Designing a small binder against an LPS-assembly lipoprotein

How does a small protein grip a surface of β-strands studded with arginines, glutamates and small polar side chains? Such groups are comfortable in water, so a binder that covers them must replace the hydrogen bonds they give up. That is the problem posed by this LPS-assembly lipoprotein from Rhodospirillales, whose site also includes a largely nonpolar loop. All structures and binding effects here are computed, and none has been measured.

The target, possibly one domain of the protein: MRISVVPVTKRSFLPSAAMIICLSLAGCGFQPLNSRNAGSTAGGGTSAQAGQTSTMDELAAIRIAPLSDRAGQEMHNLLRDRLNPSGQPSAPKYQLEVRLTESIRELAFESDETATRADLSIIANYRLVRIDNEKVISTGRSRSISSYNILERQFASTISEADARSRTLRDLADDIRIRLGAYFSSNRES

The starting 64-residue binder: DFDYKELFELLKKYQWMIIRIDGNILYVMPYEGYYFIYDEKNEIMYLADGDDDPYDIVDYFADQ

This is the structural model for those sequences.
């Protein structure tokens, strides 16, 4: 019901007149705030320390698949620093695959009708895959938005955009680490 | 054989959001009660209802 995105066909050159919009309305079928992570850590108290150590060992066994372009390379570095601070695993058990979707939207206008702010939004969709059987064992989606000022000097605006992107990627990398940690804490066997 | 690139050139002055995904750029251009969304790499035009939340457009393409 929320959104229908349809490709415009050859017949649609007159878009206002001959348009047929299909209702593919599955857009809001998935908002599972109650199904946050794949589990809860209501474990026995005596194994809490062993569970945390095992969780850190599991995170260290993740190989991060390459991401494309400059933002993807930055995200890869951020994830590596958070998951493999002692170096990449020589015999990884898991592969983390991340796909980024970035959007930039202008906001807030002054009296002269120029935009003065922009929102930079990045969605990270990730999959955690066991390497030995190629099975997807966890998926997740993290979103972060950073606002920045649009400056009249082009050079200054480029710096503000890059800074917003870096802040957004750091937030996503932090969130993904937290989510992966929660996954392994809830699922002691991976 | 319709040339969506020509349509994009006419509508690009209305652009106020871009989406970057998989090495591609999508230009979101509100016009006459719709969002026209130009896929630069494939030269395809998409259409979405202009009353939709623009971030729902982002979510749609992110889930592809």
């Amino acid at each position: 019901m929320r959104i229908s995105v349809v490709p415009v066909t050859k017949r649609s050159f007159l878009p206002s007149a001959a348009m047929i919009i299909c209702l593919s309305l599955a857009g809001c079928g998935f908002q599972p705030l109650n199904s946050r992570n794949a589990g809860s850590t209501a474990g026995g108290g005596t194994s809490a320390q062993a569970g945390q150590t095992s969780t850190m060992d599991e995170l260290a066994a993740i190989r991060i698949a390459p991401l494309s372009d400059r933002a993807g390379q930055e995200m890869h570095n951020l994830l590596r620093d958070r998951l493999n601070p002692s170096g990449q695993p020589s015999a990884p058990k898991y592969q983390l695959e991340v796909r980024l979707t970035e959007s930039i939207r202008e906001l807030a206008f002054e009296s002269d009708e120029t935009a003065t702010r922009a929102d930079l939004s990045i969605i990270a969709n990730y999959r955690l895959v066991r390497i030995d059987n190629e099975k997807v064992i966890s998926t997740g989606r993290s979103r972060s938005i950073s606002s920045y000022n649009i400056l009249e000097r082009q050079f200054a605006s480029t710096i503000s955009e890059a800074d917003a992107r870096s802040r957004t990627l750091r937030d996503l990398a932090d969130d993904i680490r937290i989510r992966l940690g929660a996954y392994f804490s809830s699922n002691r066997e991976s | 054989d319709f040339d969506y690139k020509e349509l994009f050139e006419l509508l690009k002055k209305y652009q106020w959001m871009i989406i970057r995904i998989d090495g591609n750029i999508l230009y979101v251009m509100p016009y006459e009660g719709y969002y026209f969304i130009y896929d630069e790499k494939n030269e395809i035009m998409y259409l979405a209802d202009g009353d939709d939340d623009p971030y729902d457009i982002v979510d749609y393409f992110a889930d592809q």

The binder's first strand pairs with the target strand running from E102 to E106, its second helix lies across the neighboring side chains, and its fourth strand meets the target loop around V5. Each step mutates the binder and is compared with the reference, the best design so far.

We begin with Y4E+R20L+L47K. Binder R20 forms backbone hydrogen bonds and a salt bridge with target E102, while Y4 grazes target V8 and L47 grazes target S4 and V6. The predicted consequence is greatly weakened binding. No reliable pose emerges. Losing the salt bridge or putting charges beside a nonpolar loop could each be responsible.

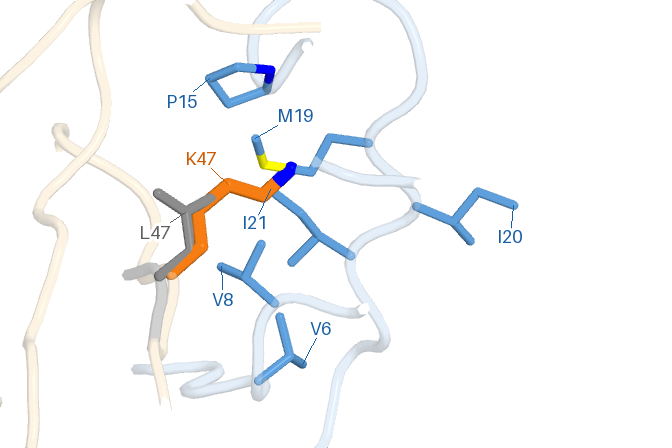
L47K, laid onto the earlier pose near target V6, V8 and I20, with the old side chain gray, the new one orange and target residues blue. The close-ups each come from a single predicted structure, whose polar contacts are dashed; the text counts only contacts that most of the models share.

Next comes I21V+L47V+A62V. Binder I21 rests on target R99 and T101, and L47 skims the loop. A62 sits against target T101 and I123, its backbone hydrogen-bonding to target R99 and N125. The expected effect is that binding gets much weaker. The complex cannot be modelled with confidence. Valine may crowd position 62, but the three mutations cannot be separated.

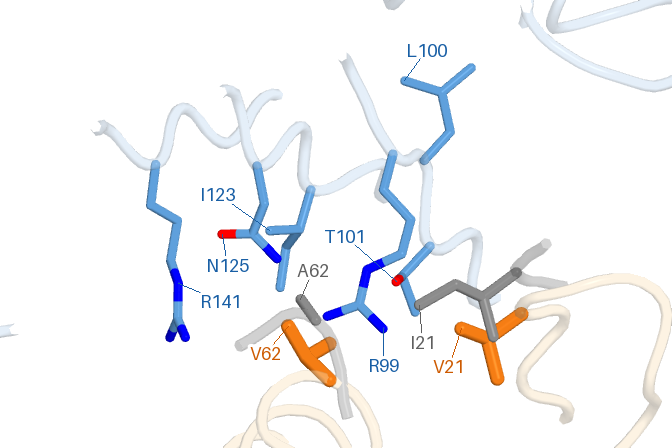
A62V and I21V, with target R99, T101, I123 and N125.

V58Q changes a helix residue that lies against target S103. Here's my read of the prediction: probably a large loss in affinity. There is no dependable pose to inspect. A buried amide needs well-placed hydrogen-bond partners, and in this design it may not reach them.

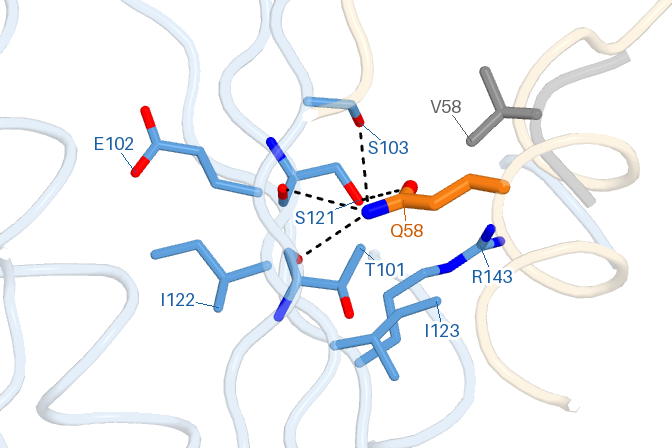
V58Q, with target T101, S103, S121 and R143.

Y55K replaces a helix tyrosine that leans on target R105 and R143. This variant's predicted binding is far weaker than that of the reference. Its placement is uncertain, but lysine plausibly gives up the ring's packing while adding positive charge beside arginines.

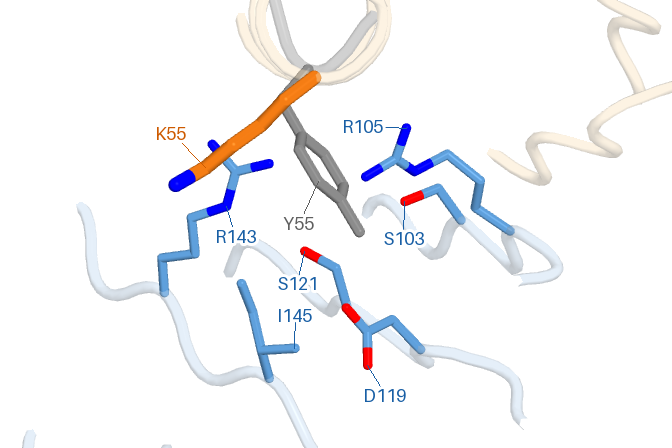
Y55K, laid onto the earlier pose near target R105 and R143.

A62F alters the alanine nestled against target T101 and I123. The computed consequence is sharply weakened binding. No convincing complex forms. With the helix backbone close enough to hydrogen-bond to the target, there is probably little room for a ring.

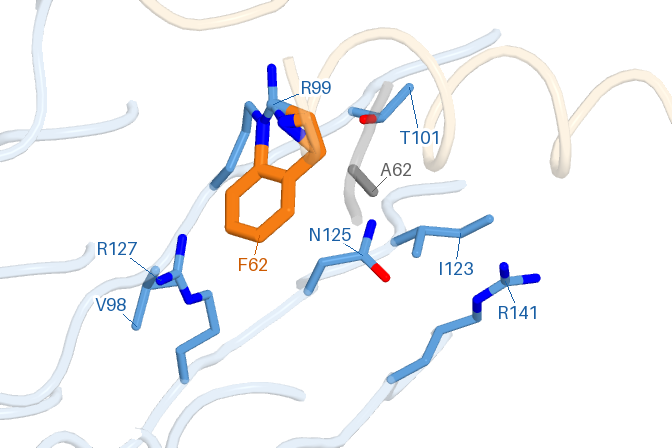
A62F, with target R99, T101, I123 and N125.

In Y4L+I44A+Y46H, binder Y46 covers target V5, Y4 brushes target V8, and I44 has no lasting target contact. The predicted effect is that binding gets much weaker. The pose is unresolved. Histidine may cover valine less well, or trimming I44 may loosen the binder's own fold.

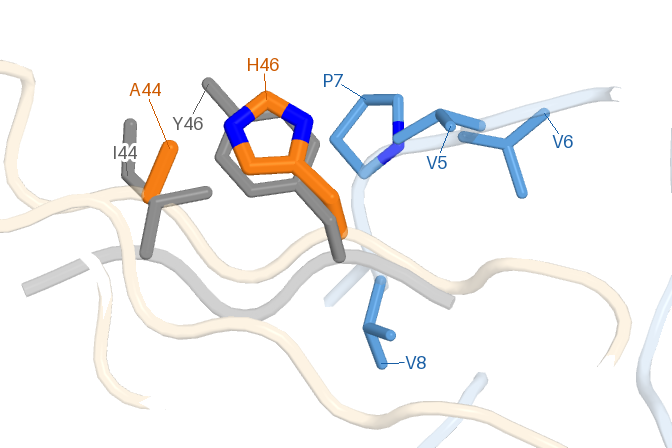
Y46H and I44A, laid onto the earlier pose beside target V5 through V8.

I18K+I21Y+D52Y involves I18, whose backbone pairs with target I104; I21, on target R99 and T101; and D52, a loop residue just reaching target R2. My read is a steep loss in predicted affinity. Without a trustworthy pose, the cause stays open, though two of the mutations fall on the pairing strand.

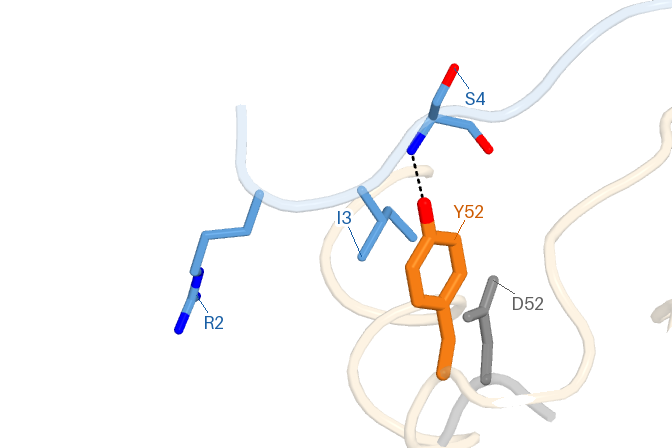
D52Y, with target R2, I3 and S4.

R20Q+Y34F+L47F changes the salt-bridge partner of target E102, a tyrosine with no steady target contact, and the leucine skimming target S4 and V6. The variant's modelled binding is weaker than the reference's. Q20 keeps the backbone pairing and hydrogen-bonds to target E102, while F34 stays out of contact. F47 pairs its backbone with target V6 and lies against target V8 and I20. The lost salt bridge may outweigh these gains, although nothing isolates it.

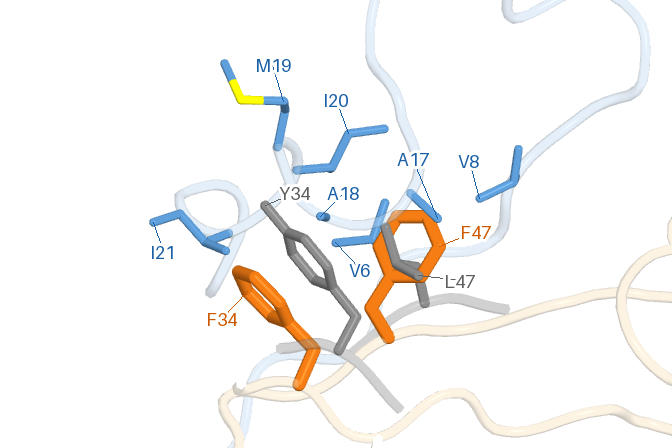
L47F and Y34F, with target V6, V8 and I20.

In I19V+L47Y+P54D, binder I19 lightly touches target T101 through S103, L47 borders the loop, and P54 presses on target R105. The predicted consequence is severely weakened binding. No pose is credible. Aspartate beside arginine sounds attractive, but it sacrifices proline's packing and rigidity, which may matter here.

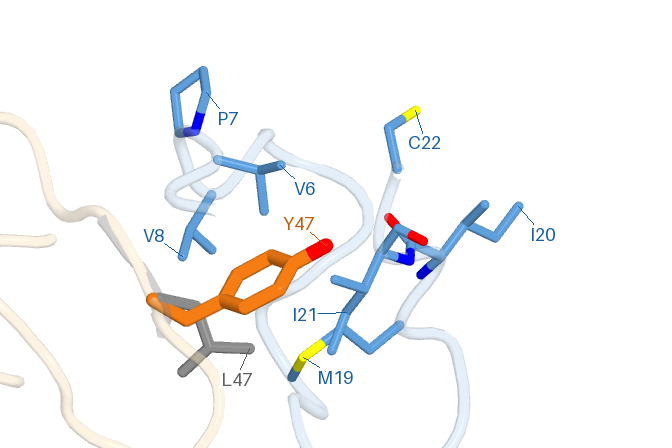
L47Y, laid onto the earlier pose near target V6, V8 and I20.

W16I replaces a first-strand tryptophan that lies on target R105 and pairs its backbone with target E106. The expected effect is that binding gets stronger, and this variant becomes the reference. I16 only grazes target I104, R105 and E106, so contacts do not explain the gain. Perhaps isoleucine, whose branched side chain favors β-structure, steadies the strand.

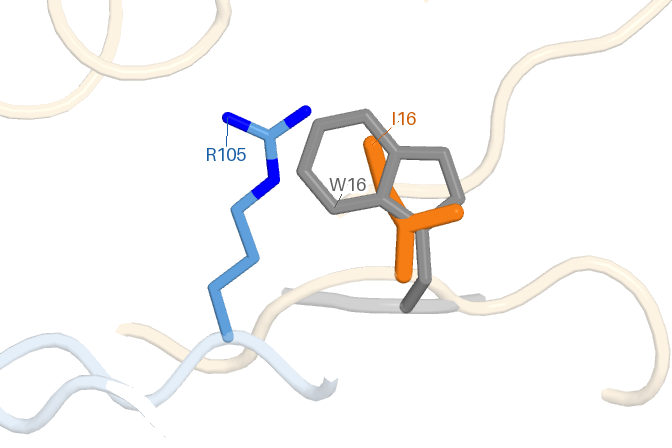
W16I, with target R105.

With W16I carried forward, Y55E changes the tyrosine resting on target R105. Here's my read: probably a major loss in computed affinity. No clear binding mode appears. Since both lysine and glutamate fare badly here, losing the tyrosine is a better explanation than the sign of the charge.

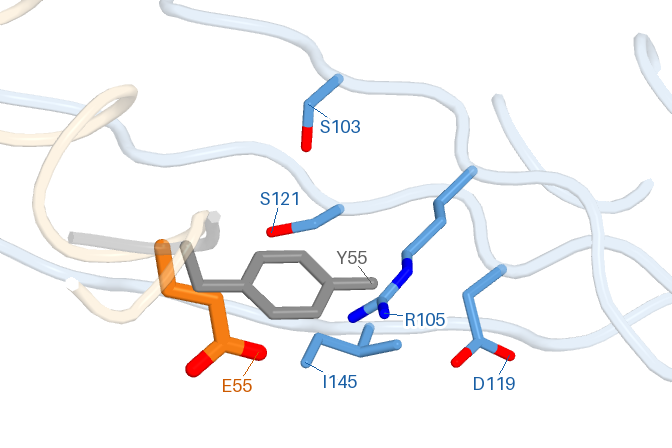
Y55E, laid onto the earlier pose near target R105 and D119.

I19V+R20Q+V58A alters I19, at the fringe of target T101 through S103; V58, on target S103; and R20, which bridges to target E102 but sits near the like charge of target R165. Predicted binding falls far below the reference's. The pose is again uncertain. Any relief from repulsion may be outweighed by the lost salt bridge and thinner packing.

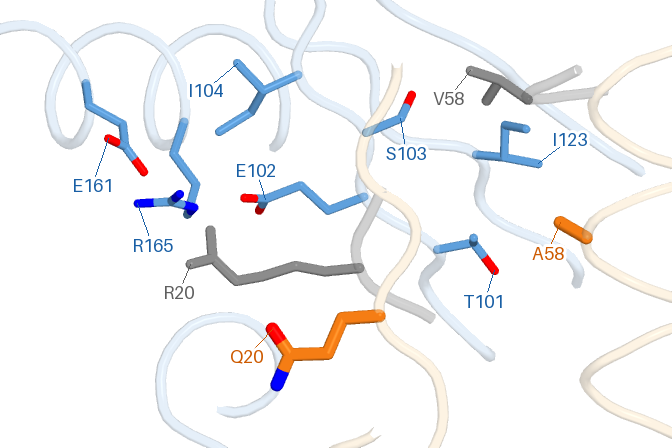
R20Q and V58A, with target E102, S103 and R165.

In I21Y+A48T+D56E, I21 contacts target R99 and T101, while A48 and D56 brush target S4 and I3, respectively. The predicted consequence is markedly weakened binding. Y21 keeps only target T101, and T48 and E56 make no steady contact. Binder I18 stops packing against target I104, and binder F61 loses its backbone hydrogen bond to target R99, suggesting a disturbance that spreads beyond the mutated sites.

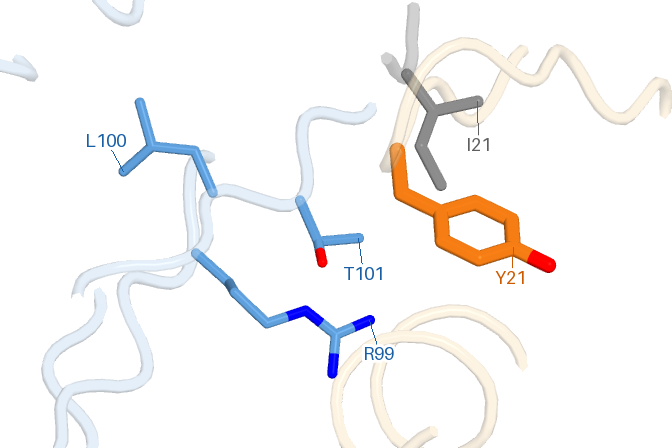
I21Y, with target R99, L100 and T101.

I16V+D22N+Y55F changes I16, which grazes the target strand; D22, salt-bridged to target R99; and Y55, on target R105. The modelled effect is that binding gets far weaker. No pose can be trusted. These conservative-looking mutations remove a charge, a hydroxyl and a methyl group, and any could matter.

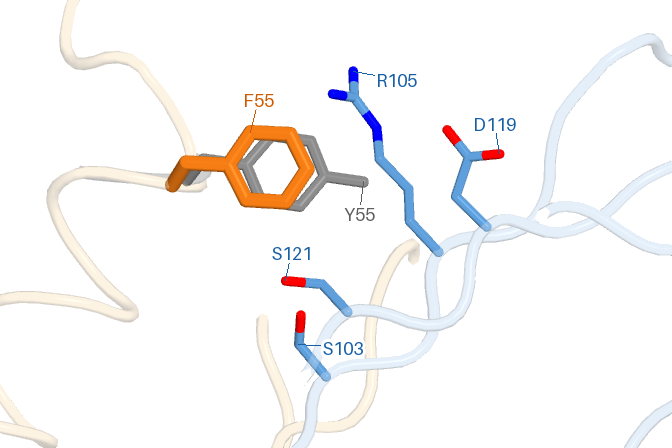
Y55F, laid onto the earlier pose near target R105 and D119.

In I18T+I21V+V58Q, I18 pairs with and leans on target I104, I21 touches target R99 and T101, and V58 covers target S103. My read is a gain in predicted affinity, and all three mutations join W16I in the reference. T18 keeps the backbone pairing, and V21 rests on target T101. Q58 hydrogen-bonds to the backbone of target T101 and S121 and the side chains of target S103, S121 and R143, while packing against target S103 and I123.

That network looks valuable, yet V58Q alone was predicted to hurt the starting design badly. The smaller strand residues, including I16, may let glutamine settle among its partners, but no single mutation can take the credit.

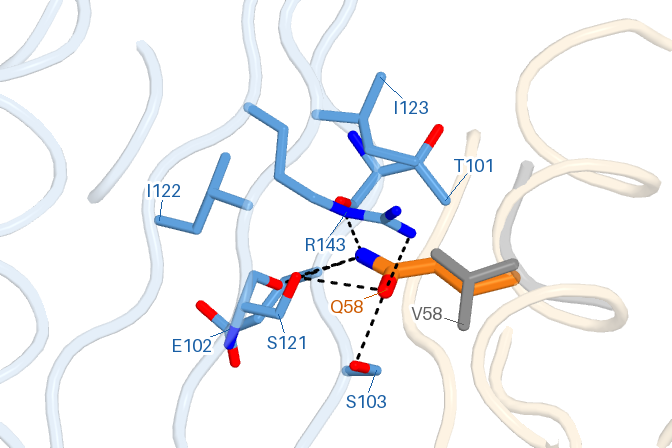
V58Q, with target T101, S103, S121, I123 and R143.

I16Y+A48E+D63G acts on a reference in which I16 pairs with target E106, A48 touches target I3, and D63 forms a salt bridge with target R141. This variant's modelled binding is far weaker. The pose shifts, Y16 and E48 lack steady contacts, and G63 only skims target R99 and R141. Binder Q15 gains target F109, but binder Y4, Y46 and D59 lose their packing on target V8, V5 and R141, respectively. Several anchors appear to loosen together.

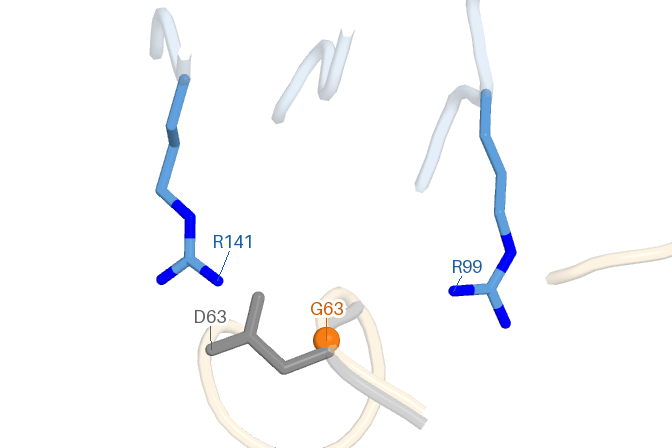
D63G, with the old binder laid onto the new pose near target R99 and R141.

D56T+Q58E+A62S changes D56, on target I3; Q58, at the center of its polar network; and A62, against target T101 and I123. The predicted consequence is greatly weakened binding. The binder shifts, and T56 meets target M1. S62 gains a hydrogen bond to target R141 but loses the one to target N125. E58 forms a salt bridge with target R143 and still bonds to target S103 and S121, but no longer to the target backbone. A carboxylate cannot donate hydrogen bonds as an amide does, which may contribute.

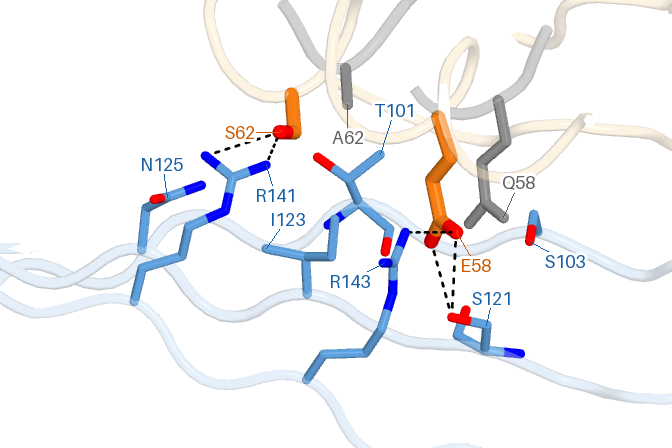
Q58E and A62S, with target T101, S103, S121, R141 and R143.

V21Y replaces the valine resting on target T101. The expected effect is that binding gets weaker. Tyrosine keeps that contact, but binder F61 loses its backbone hydrogen bond to target R99, as it did with I21Y+A48T+D56E. The ring probably nudges the helix end out of place.

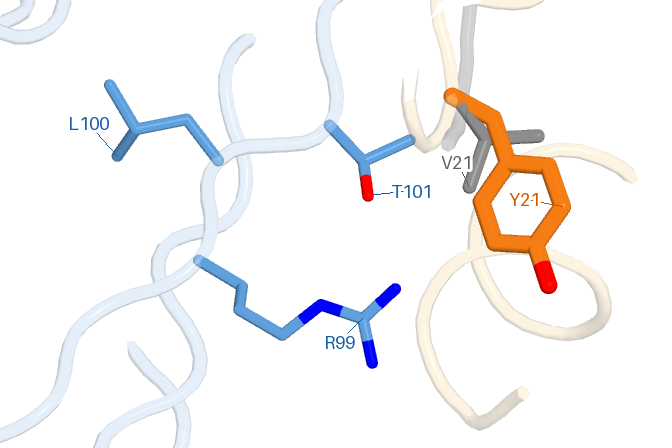
V21Y, with target R99, L100 and T101.

The best design overall carries W16I+I18T+I21V+V58Q. It has a confidently modelled interface and is predicted to bind far better than the starting design.

Its sequence: DFDYKELFELLKKYQIMTIRVDGNILYVMPYEGYYFIYDEKNEIMYLADGDDDPYDIQDYFADQ

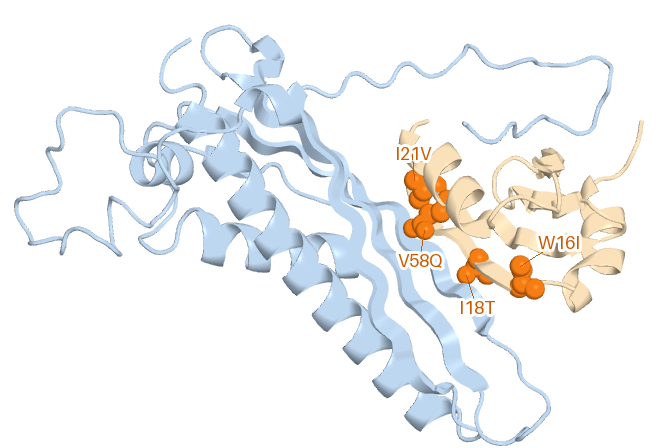
The final complex, with the target pale blue, the binder pale orange and side chains that differ from the start as orange spheres.

For this target, the predictions favor a binder strand whose positions 16, 18 and 20 pair with the backbone of target E106, I104 and E102. Compact, branched side chains suit positions 16, 18 and 21. R20 is best kept, though its replacements were tested only alongside other mutations.

On the helix, the predictions favor tyrosine at 55, alanine at 62 and, given the slimmer strand, glutamine at 58, where it can both donate and accept hydrogen bonds. Binder D22, D59 and D63 supply acidic partners for target R99, R141 and R143. Along the target loop, binder Y46, Y60 and F61 cover target V5, while M45 and L47 pair with the backbone of target V8 and V6. The predictions argue against rings at 21 or 62 and either charge at 55, and they caution against assuming that a new salt bridge repays the contacts it displaces.